# A nanobody against a Cytophagales esterase

We start with a nanobody that rests its CDR2 and CDR3 loops on a largely hydrophobic patch of its target, an esterase from Cytophagales.

The target: MRAPLVFGPAGFGFYQVDFSSGKPVFNHAQQLVGQRLLLRFMQEASAQYGIPVGQVYLLGFSQGAIMAYDVALTYPAQVRGVLAFSGRMLAESRQHHAPTAEIQRVQFFLSHGRYDDKLPAFYADEAVDFLKTVGIAPRYEAFEGGHEVSVQGLTAARQWLAQQP

The starting binder: QVQLQESGGGLVQAGGSLRLSCAASGTILSDYANGWYRQAPGKERELVAGIINAALHMYADSVKGRFTISRDNAKNTVYLQMNSLKPEDTAVYYCAVGKGLAQWLLEGFDYWGQGTQVTVSS

The predicted pose of the binder on its target:
């Protein structure tokens, strides 16, 4: 496996998620702005490190995972895989994605705490269900915890990455 | 030149507490992912606790509720508070520093301390 470029979750801050209400709020214009900024950052980082187009894995936690899903479903030719930690695949992303055959190249790993009070675990179930409807079998690692990254999840993610072509 | 110095290990009875410290020089810990690993005899090194920023902490299931990682940016030091210690916690504990979550996943941490022994007697 090549050493893919992975993007951190909170450092980019392209989408705001209102955790006090327990549900993220997006609109189409805000979603497009966030996609463009993350895509440009990804392209600049890929050029800086010499990573071929479409060989990048996106890793995100919380807001970063939301953006990673969105970029991967919109621009699948530029993403090899997504590692979504405690994230959510927005309805807007599922409604405005690239053609199904094109997203099937993207690999997905999900990790989510069962007691997550910021982004409840059913958001991971929704993402798994959608991916299966478009012919993608994601790896899903639920763990006994809240809105966090677990060592179990990171260990599973490393093993999953090592198994990718 | 980056140097990580662990301290605070030792012998303790089961149920007791220890606080490990990892003082860093040659780098600023708050700019990086910090972690504590441990290695028991005959076992592989395992991540015990990690901190990347204020919003992102992680713990192994075997230590959740008993161990707390923290960082004092003014002292450039990361800590591991270990409570309710068990004989199974006996290991050499290592401080580690890397550039972020991606480095942990792909290439591991860039810098490691020399380790401090923790021995928990029954």
């Amino acid at each position: 496996m090549r050493a893919p470029l992975v993007f951190g979750p909170a450092g980019f801050g392209f989408y705001q998620v209102d955790f006090s209400s327990g549900k993220p709020v997006f609109n189409h214009a805000q979603q497009l702005v966030g996609q463009r900024l993350l895509l440009r950052f990804m392209q600049e980082a890929s050029a800086q490190y010499g990573i071929p187009v479409g060989q990048v894995y996106l890793l995100g936690f919380s807001q970063g995972a939301i953006m990673a899903y969105d970029v991967a479903l919109t621009y699948p030719a530029q993403v090899r895989g997504v590692l979504a930690f405690s994230g959510r695949m927005l309805a807007e992303s599922r409604q405005h994605h690239a053609p199904t055959a094109e997203i099937q190249r993207v690999q997905f790993f999900l990790s989510h705490g069962r007691y997550d009070d910021k982004l409840p675990a059913f958001y991971a179930d929704e993402a798994v269900d959608f991916l299966k409807t478009v012919g993608i079998a994601p790896r899903y690692e639920a763990f006994e915890g809240g809105h966090e990254v677990s060592v179990q999840g990171l260990t599973a993610a490393r093993q999953w990455l090592a198994q990718q072509p | 030149q980056v140097q990580l110095q662990e301290s605070g290990g030792g012998l303790v009875q089961a149920g007791g507490s220890l606080r490990l410290s990892c003082a860093a020089s040659g780098t600023i810990l708050s700019d990086y992912a910090n972690g504590w690993y441990r290695q028991a005899p005959g076992k592989e090194r395992e991540l015990v606790a990690g901190i990347i920023n204020a919003a992102l902490h992680m713990y192994a299931d075997s230590v959740k509720g008993r161990f707390t990682i923290s960082r004092d940016n003014a002292k450039n030091t990361v800590y591991l508070q270990m409570n309710s210690l068990k004989p199974e916690d006996t290991a050499v504990y290592y401080c580690a520093v890397g550039k972020g979550l991606a480095q942990w996943l792909l290439e591991g941490f860039d810098y490691w301390g020399q380790g401090t022994q923790v021995t928990v007697s029954s």

Numbering is sequential along each chain, with no antibody scheme. In the binder's CDR2, Leu56 lies against target Phe61 and Val149, and Met58 against target Val149, Val151 and Leu154. In CDR3, Leu101 meets target Leu59 and Leu154, while Leu105 follows a target helix along Leu154, Ala157 and Arg158. From the framework, Leu47 contacts target Val151, and Lys64 forms a salt bridge with target Glu148.

All structures and outcomes here are computed, and only experiments could confirm them. Each round mutates the best binder so far, our baseline.

## Round 1: Tyr59 to Met, Ala102 to Tyr, Trp104 to Gln

Once these mutations are introduced, the nanobody becomes a weaker binder in the prediction. Tyr59 only grazes target Val151, Trp104 brushes target Leu154 and Arg158, and Ala102 has no lasting partner. The mutant cannot be placed reliably, which these faint contacts don't explain.

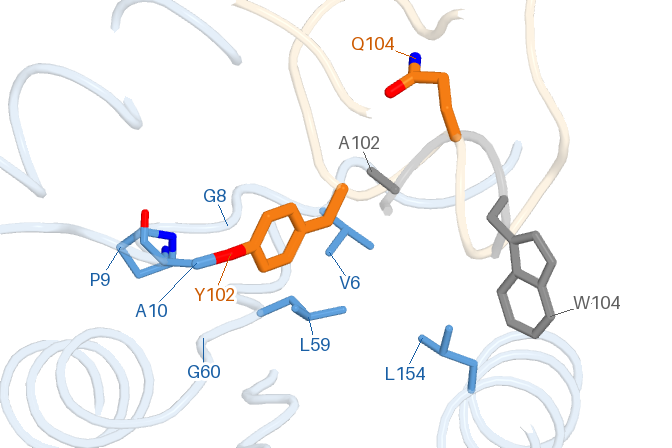
Ala102 to Tyr and Trp104 to Gln, with old side chains gray, new ones orange, and target residues including Pro9, Leu59 and Leu154 blue. Dashes in these pictures mark polar contacts in a single prediction; some don't hold up in repeat predictions, and the text doesn't count them.

## Round 2: Leu101 to Asp, Ala102 to Val, Leu106 to Ile

Assuming the binder acquires these changes, we expect a less stable complex. Only Leu101 has steady partners beforehand, target Leu59 and Leu154, and afterward no dependable arrangement emerges. Burying a charge among leucines is plausibly costly, though Asp101 isn't tested alone.

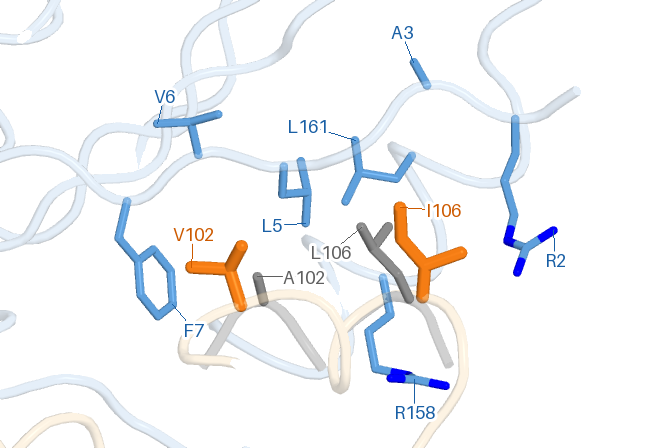
Leu106 to Ile and Ala102 to Val, with target Phe7, Arg158 and Leu161.

## Round 3: Leu56 to Arg, Leu106 to Val, Glu107 to Leu

Honestly, this mutant looks like a step backward in predicted binding. It gives up the leucine against target Phe61 and Val149, while the other two positions have no regular contacts to lose. Its placement is uncertain, so the cause stays open.

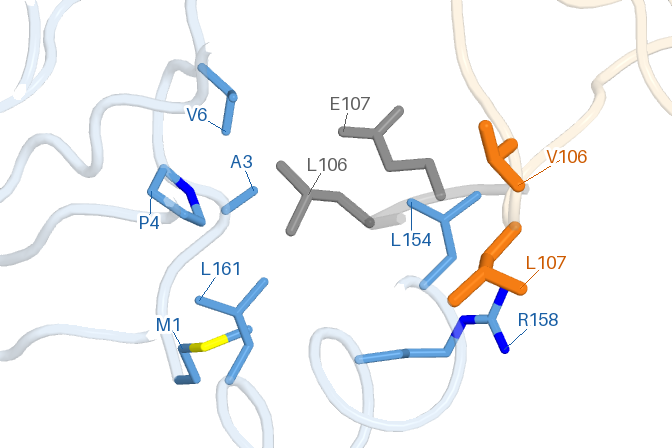
Leu106 to Val and Glu107 to Leu, overlaid on the baseline pose with target Leu154, Arg158 and Leu161.

## Round 4: Gly98 to Leu

Here's the takeaway for Gly98 to Leu: predicted binding deteriorates. Gly98 has no steady hold on the target, yet replacing it leaves the binder without a clear pose. Perhaps CDR3 needs glycine's small size or flexibility at its base.

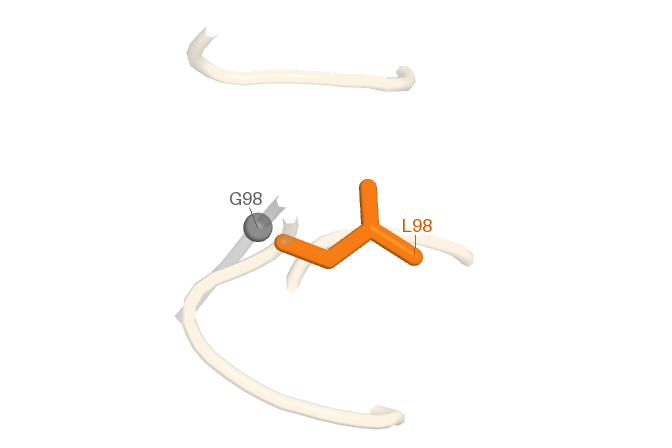
Gly98 to Leu, overlaid on the baseline pose, with no target residue near enough to draw.

## Round 5: Ala55 to Leu, Ala102 to Leu, Leu106 to Val

This variant goes down as likely looser than the baseline, by computation. None of the original residues consistently touches the target, and the mutant finds no convincing fit, so contacts offer no explanation.

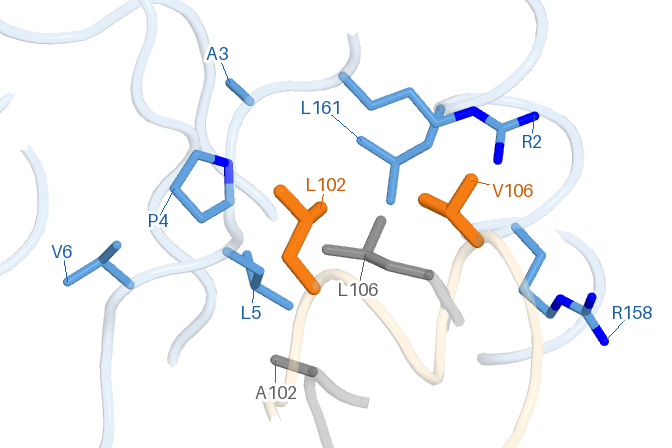
Leu106 to Val and Ala102 to Leu, with target Val6, Arg158 and Leu161.

## Round 6: Tyr59 to Phe, Leu101 to Phe

As for these two phenylalanines, modelled binding suffers. Tyr59, lightly touching target Val151, loses its hydroxyl, and Leu101 becomes a rigid ring. That ring may fit poorly against target Leu59 and Leu154, but we have no trustworthy pose to check. The starting design remains our baseline.

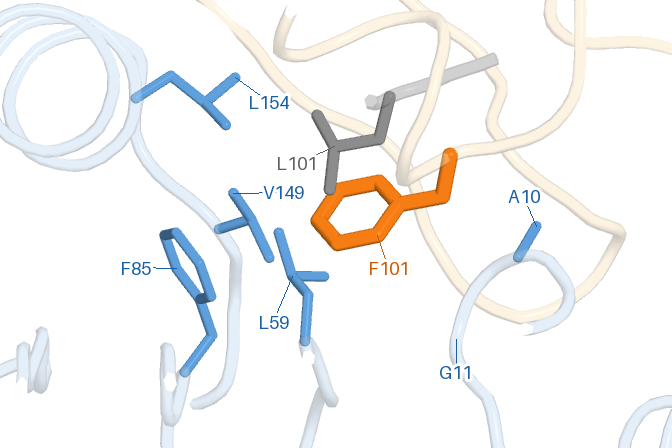
Leu101 to Phe, with target Leu59, Phe85, Val149 and Leu154.

## Round 7: Leu106 to Thr

Once Leu106 to Thr is introduced, the nanobody is predicted to bind more tightly. Where leucine has no steady partner, threonine settles against target Phe14, and the pose shifts. Binder Ala102 now meets target Leu59, and backbone hydrogen bonds link binder Leu101 to target Gln16 and binder Trp104 to target Arg158.

Here one mutation earns the credit. A smaller, polar side chain may let the whole loop reseat. We carry it forward.

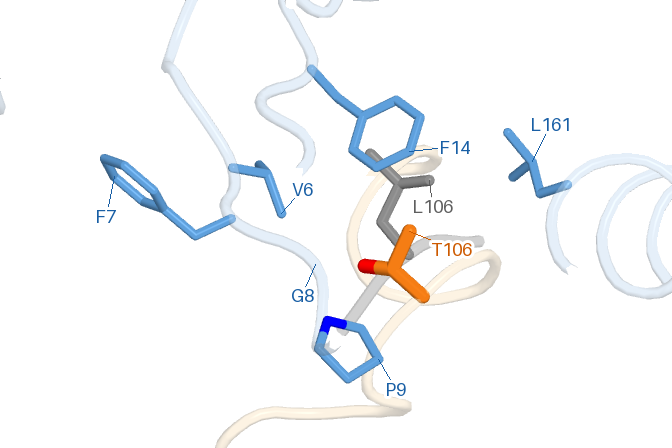
Leu106 to Thr, with the old binder overlaid on the new pose beside target Phe7, Pro9 and Phe14.

## Round 8: Leu105 to Ile, Glu107 to Gln

Assuming the binder acquires this pair, the complex is expected to be more stable. Ile105 keeps leucine's contacts with target Leu59, Leu154 and Arg158, trades target Leu161 for Phe85 and Ala157, and adds a backbone hydrogen bond to target Arg158. Gln107 leans on that arginine, which the glutamate doesn't steadily do.

Binder Thr106 also gains a backbone bond to the arginine as Trp104 loses its own. Binder Met58 and Ala102 release target Val149 and Leu59, respectively. The fuller grip around the helix probably outweighs these losses, and both mutations join the baseline.

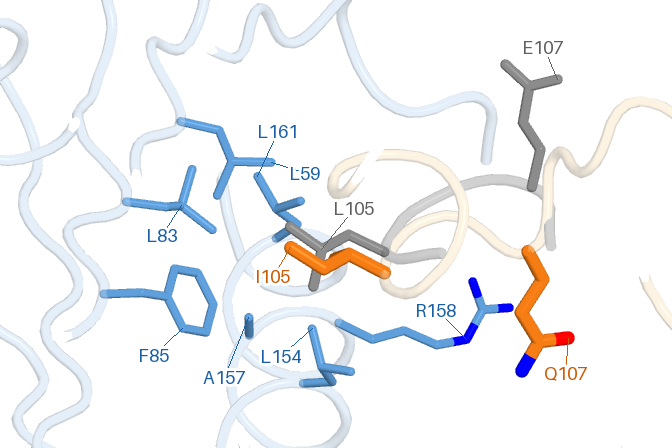
Leu105 to Ile and Glu107 to Gln, with target Leu59, Phe85, Leu154 and Arg158.

## Round 9: Asn53 to Leu, Leu56 to Arg, Gly100 to Ser

Honestly, this mutant looks like an improvement in computed binding. Leu56 by now only skims target Glu148, whereas Arg56, a long hydrogen-bond donor, bonds to the backbone of target His147. Ser100 gains a faint touch on target Phe7, position 53 still lacks a steady partner, and the pose moves.

Arg56 also appears in round 3's losing variant, so its value may depend on context. All three mutations stay.

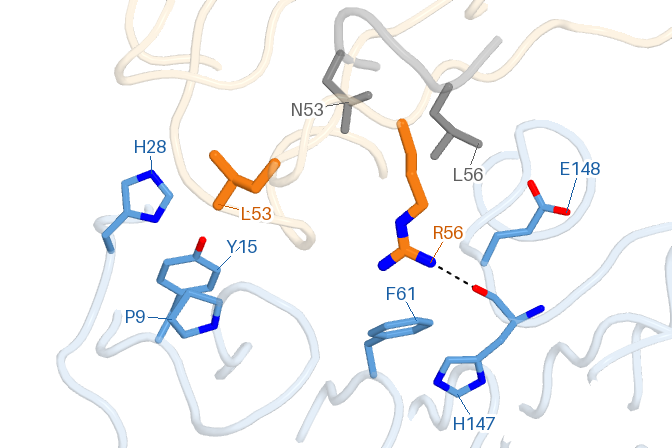
Leu56 to Arg and Asn53 to Leu, with target Phe61, His147 and Glu148.

## Round 10: Ile52 to Val, Leu101 to Val

The takeaway for these two valines: predicted binding deteriorates sharply. Position 52 loses target Val149. Leu101 nestles against target Phe7, Leu59 and Val149, but Val101 merely grazes target Val149 and Leu154. The binder shifts, and its Ile105 loses target Leu59. Valine is hydrophobic too, but one carbon shorter, so reach seems to matter at one or both sites.

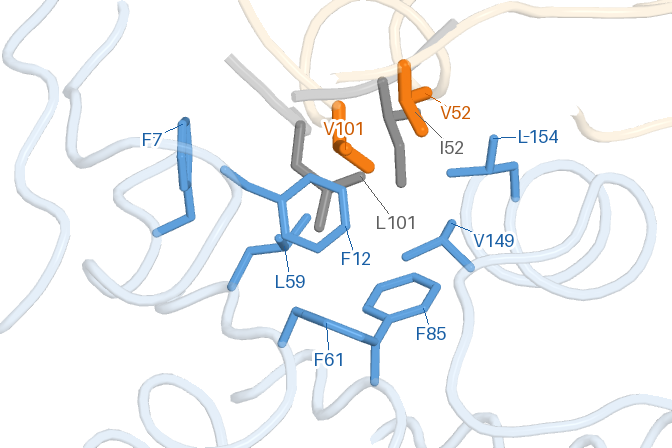
Leu101 to Val and Ile52 to Val, with target Phe7, Leu59 and Val149.

## Round 11: Tyr59 to Glu, Lys99 to Tyr, Thr106 to Ser

The computed verdict on this variant: likely far looser than the baseline. Glu59 still brushes target Val151, position 99 stays unengaged, and Ser106 keeps the backbone bond to target Arg158. The contacts don't account for the drop.

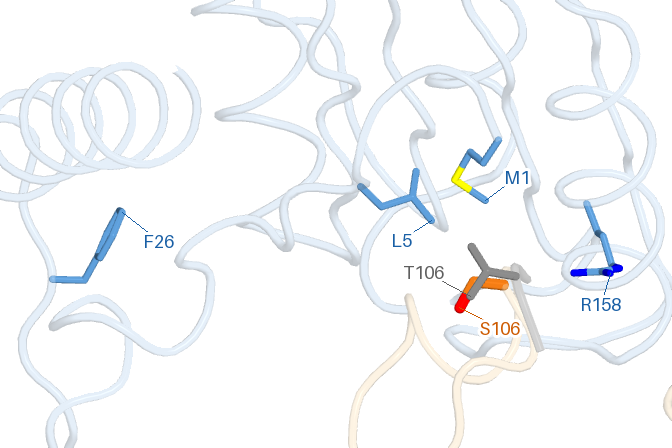
Thr106 to Ser, with target Leu5, Phe26 and Arg158.

## Round 12: Lys99 to Ser, Gln107 to Asn

On the matter of Lys99 to Ser with Gln107 to Asn, predicted binding suffers badly. Position 99 remains free and Asn107 still meets target Arg158, but the pose changes and binder Leu47 loses target Leu154. Possibly the shorter amide keeps its contact by pulling the binder askew.

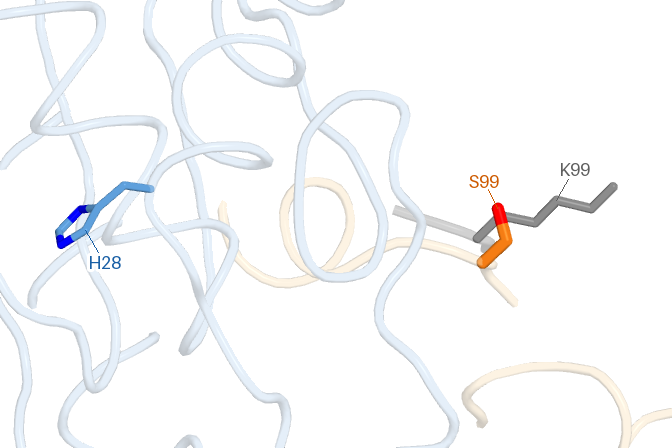
Lys99 to Ser, with target His28.

## Round 13: Leu101 to Met, Thr106 to Asp

Once these two go in, the modelled binder becomes much weaker. The original residues supply packing against target Phe7, Leu59 and Val149 and a backbone bond to target Arg158; the mutant has no reliable placement. An acid near arginine may sound attractive, but nothing here supports a salt bridge.

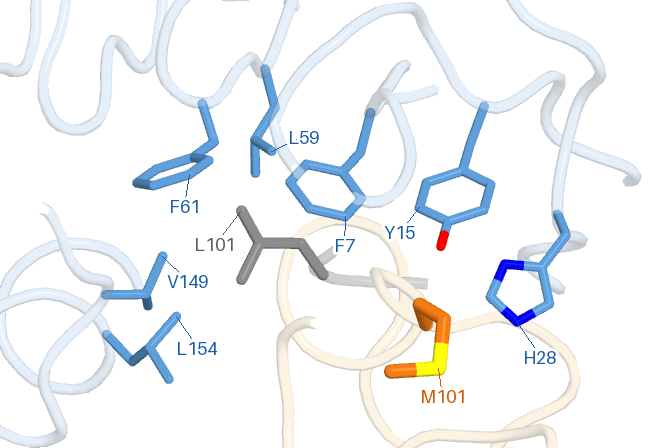
Leu101 to Met, overlaid on the baseline pose with target Phe7, Leu59 and Val149.

## Round 14: Met58 to Leu, Thr106 to His, Gln107 to Asp

Assuming the binder takes on this trio, we predict a far less stable complex. Met58 covers target Val151 and Leu154, while Thr106 and Gln107 hold target Arg158. Disturbing both areas may be why no clear pose survives. We keep the baseline from round 9.

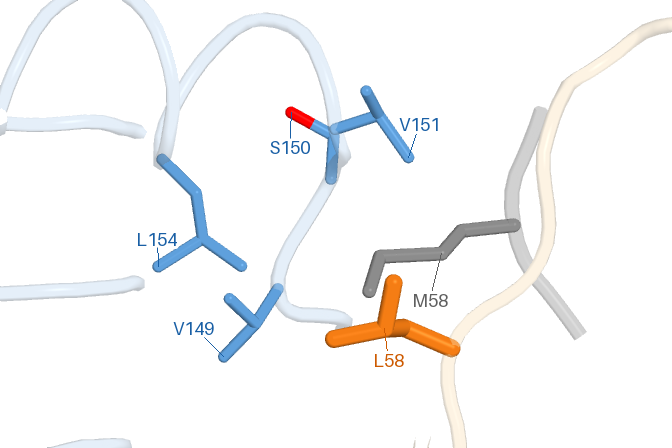
Met58 to Leu, with target Val149, Val151 and Leu154.

## Round 15: Ala33 to Phe, Lys99 to Ser, Trp104 to Phe

Honestly, this mutant looks like a gain in predicted affinity. Phe104 keeps tryptophan's contact with target Leu154 using a smaller ring, Ser99 newly grazes target Pro9, and position 33, in CDR1, still has no steady contact. Binder Leu47 loses target Leu154.

These contacts don't explain the gain. Ser99 and that lost contact both occur in round 12 too, so neither rules out an improvement. We keep all three mutations.

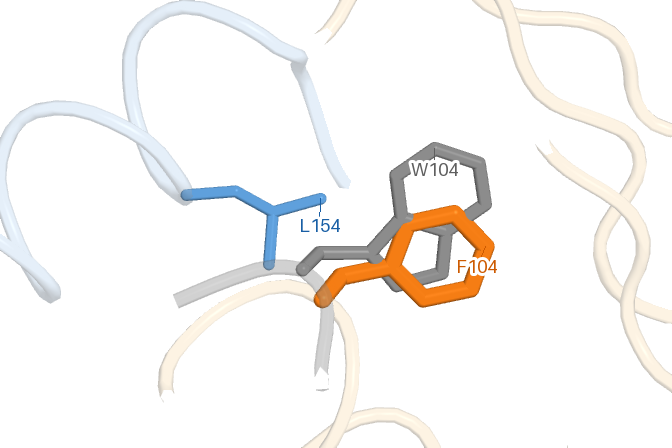
Trp104 to Phe, with target Leu154.

## What this target wants from a binder

Round 15 gives the best design overall, predicted to bind far better than the start and with a confidently modelled interface.

The final binder: QVQLQESGGGLVQAGGSLRLSCAASGTILSDYFNGWYRQAPGKERELVAGIILAARHMYADSVKGRFTISRDNAKNTVYLQMNSLKPEDTAVYYCAVGSSLAQFITQGFDYWGQGTQVTVSS

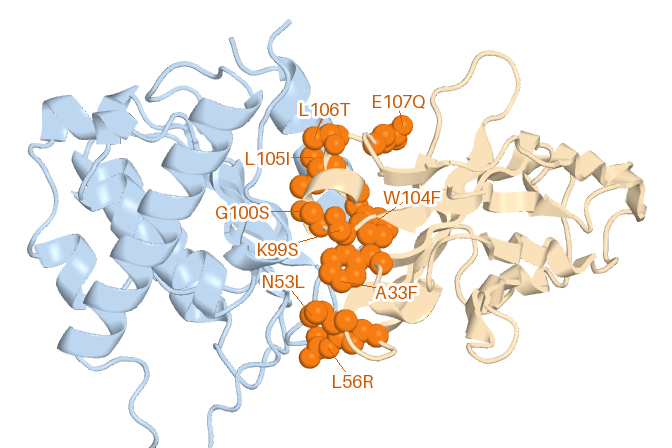
The final complex, with the target pale blue, the binder pale orange, and side chains differing from the start as orange spheres.

The predictions favor aliphatic side chains with enough reach to cover the hydrophobic patch. Binder Leu101 spans target Phe14, Leu59, Val149 and Leu154, while binder Ile105 fits against target Leu59, Phe85 and the helix. Around them, binder Ile52 covers target Val149, Leu53 now reaches target Phe61, Leu47 and Met58 share target Val151, and Met58 and the aromatic Phe104 share target Leu154.

At the edges, they favor polar residues. Binder Arg56 bonds to the backbone of target His147. Target Arg158 is held by backbone bonds from binder Ile105 and Thr106 and by packing from the neutral Gln107.

They disfavor leucine at binder position 98, and every tested variant that replaces Leu101, shortens Ile52, or alters Thr106 or Gln107 once in place. Only the first of those warnings comes from an isolated mutation, so treat the rest as patterns across combinations.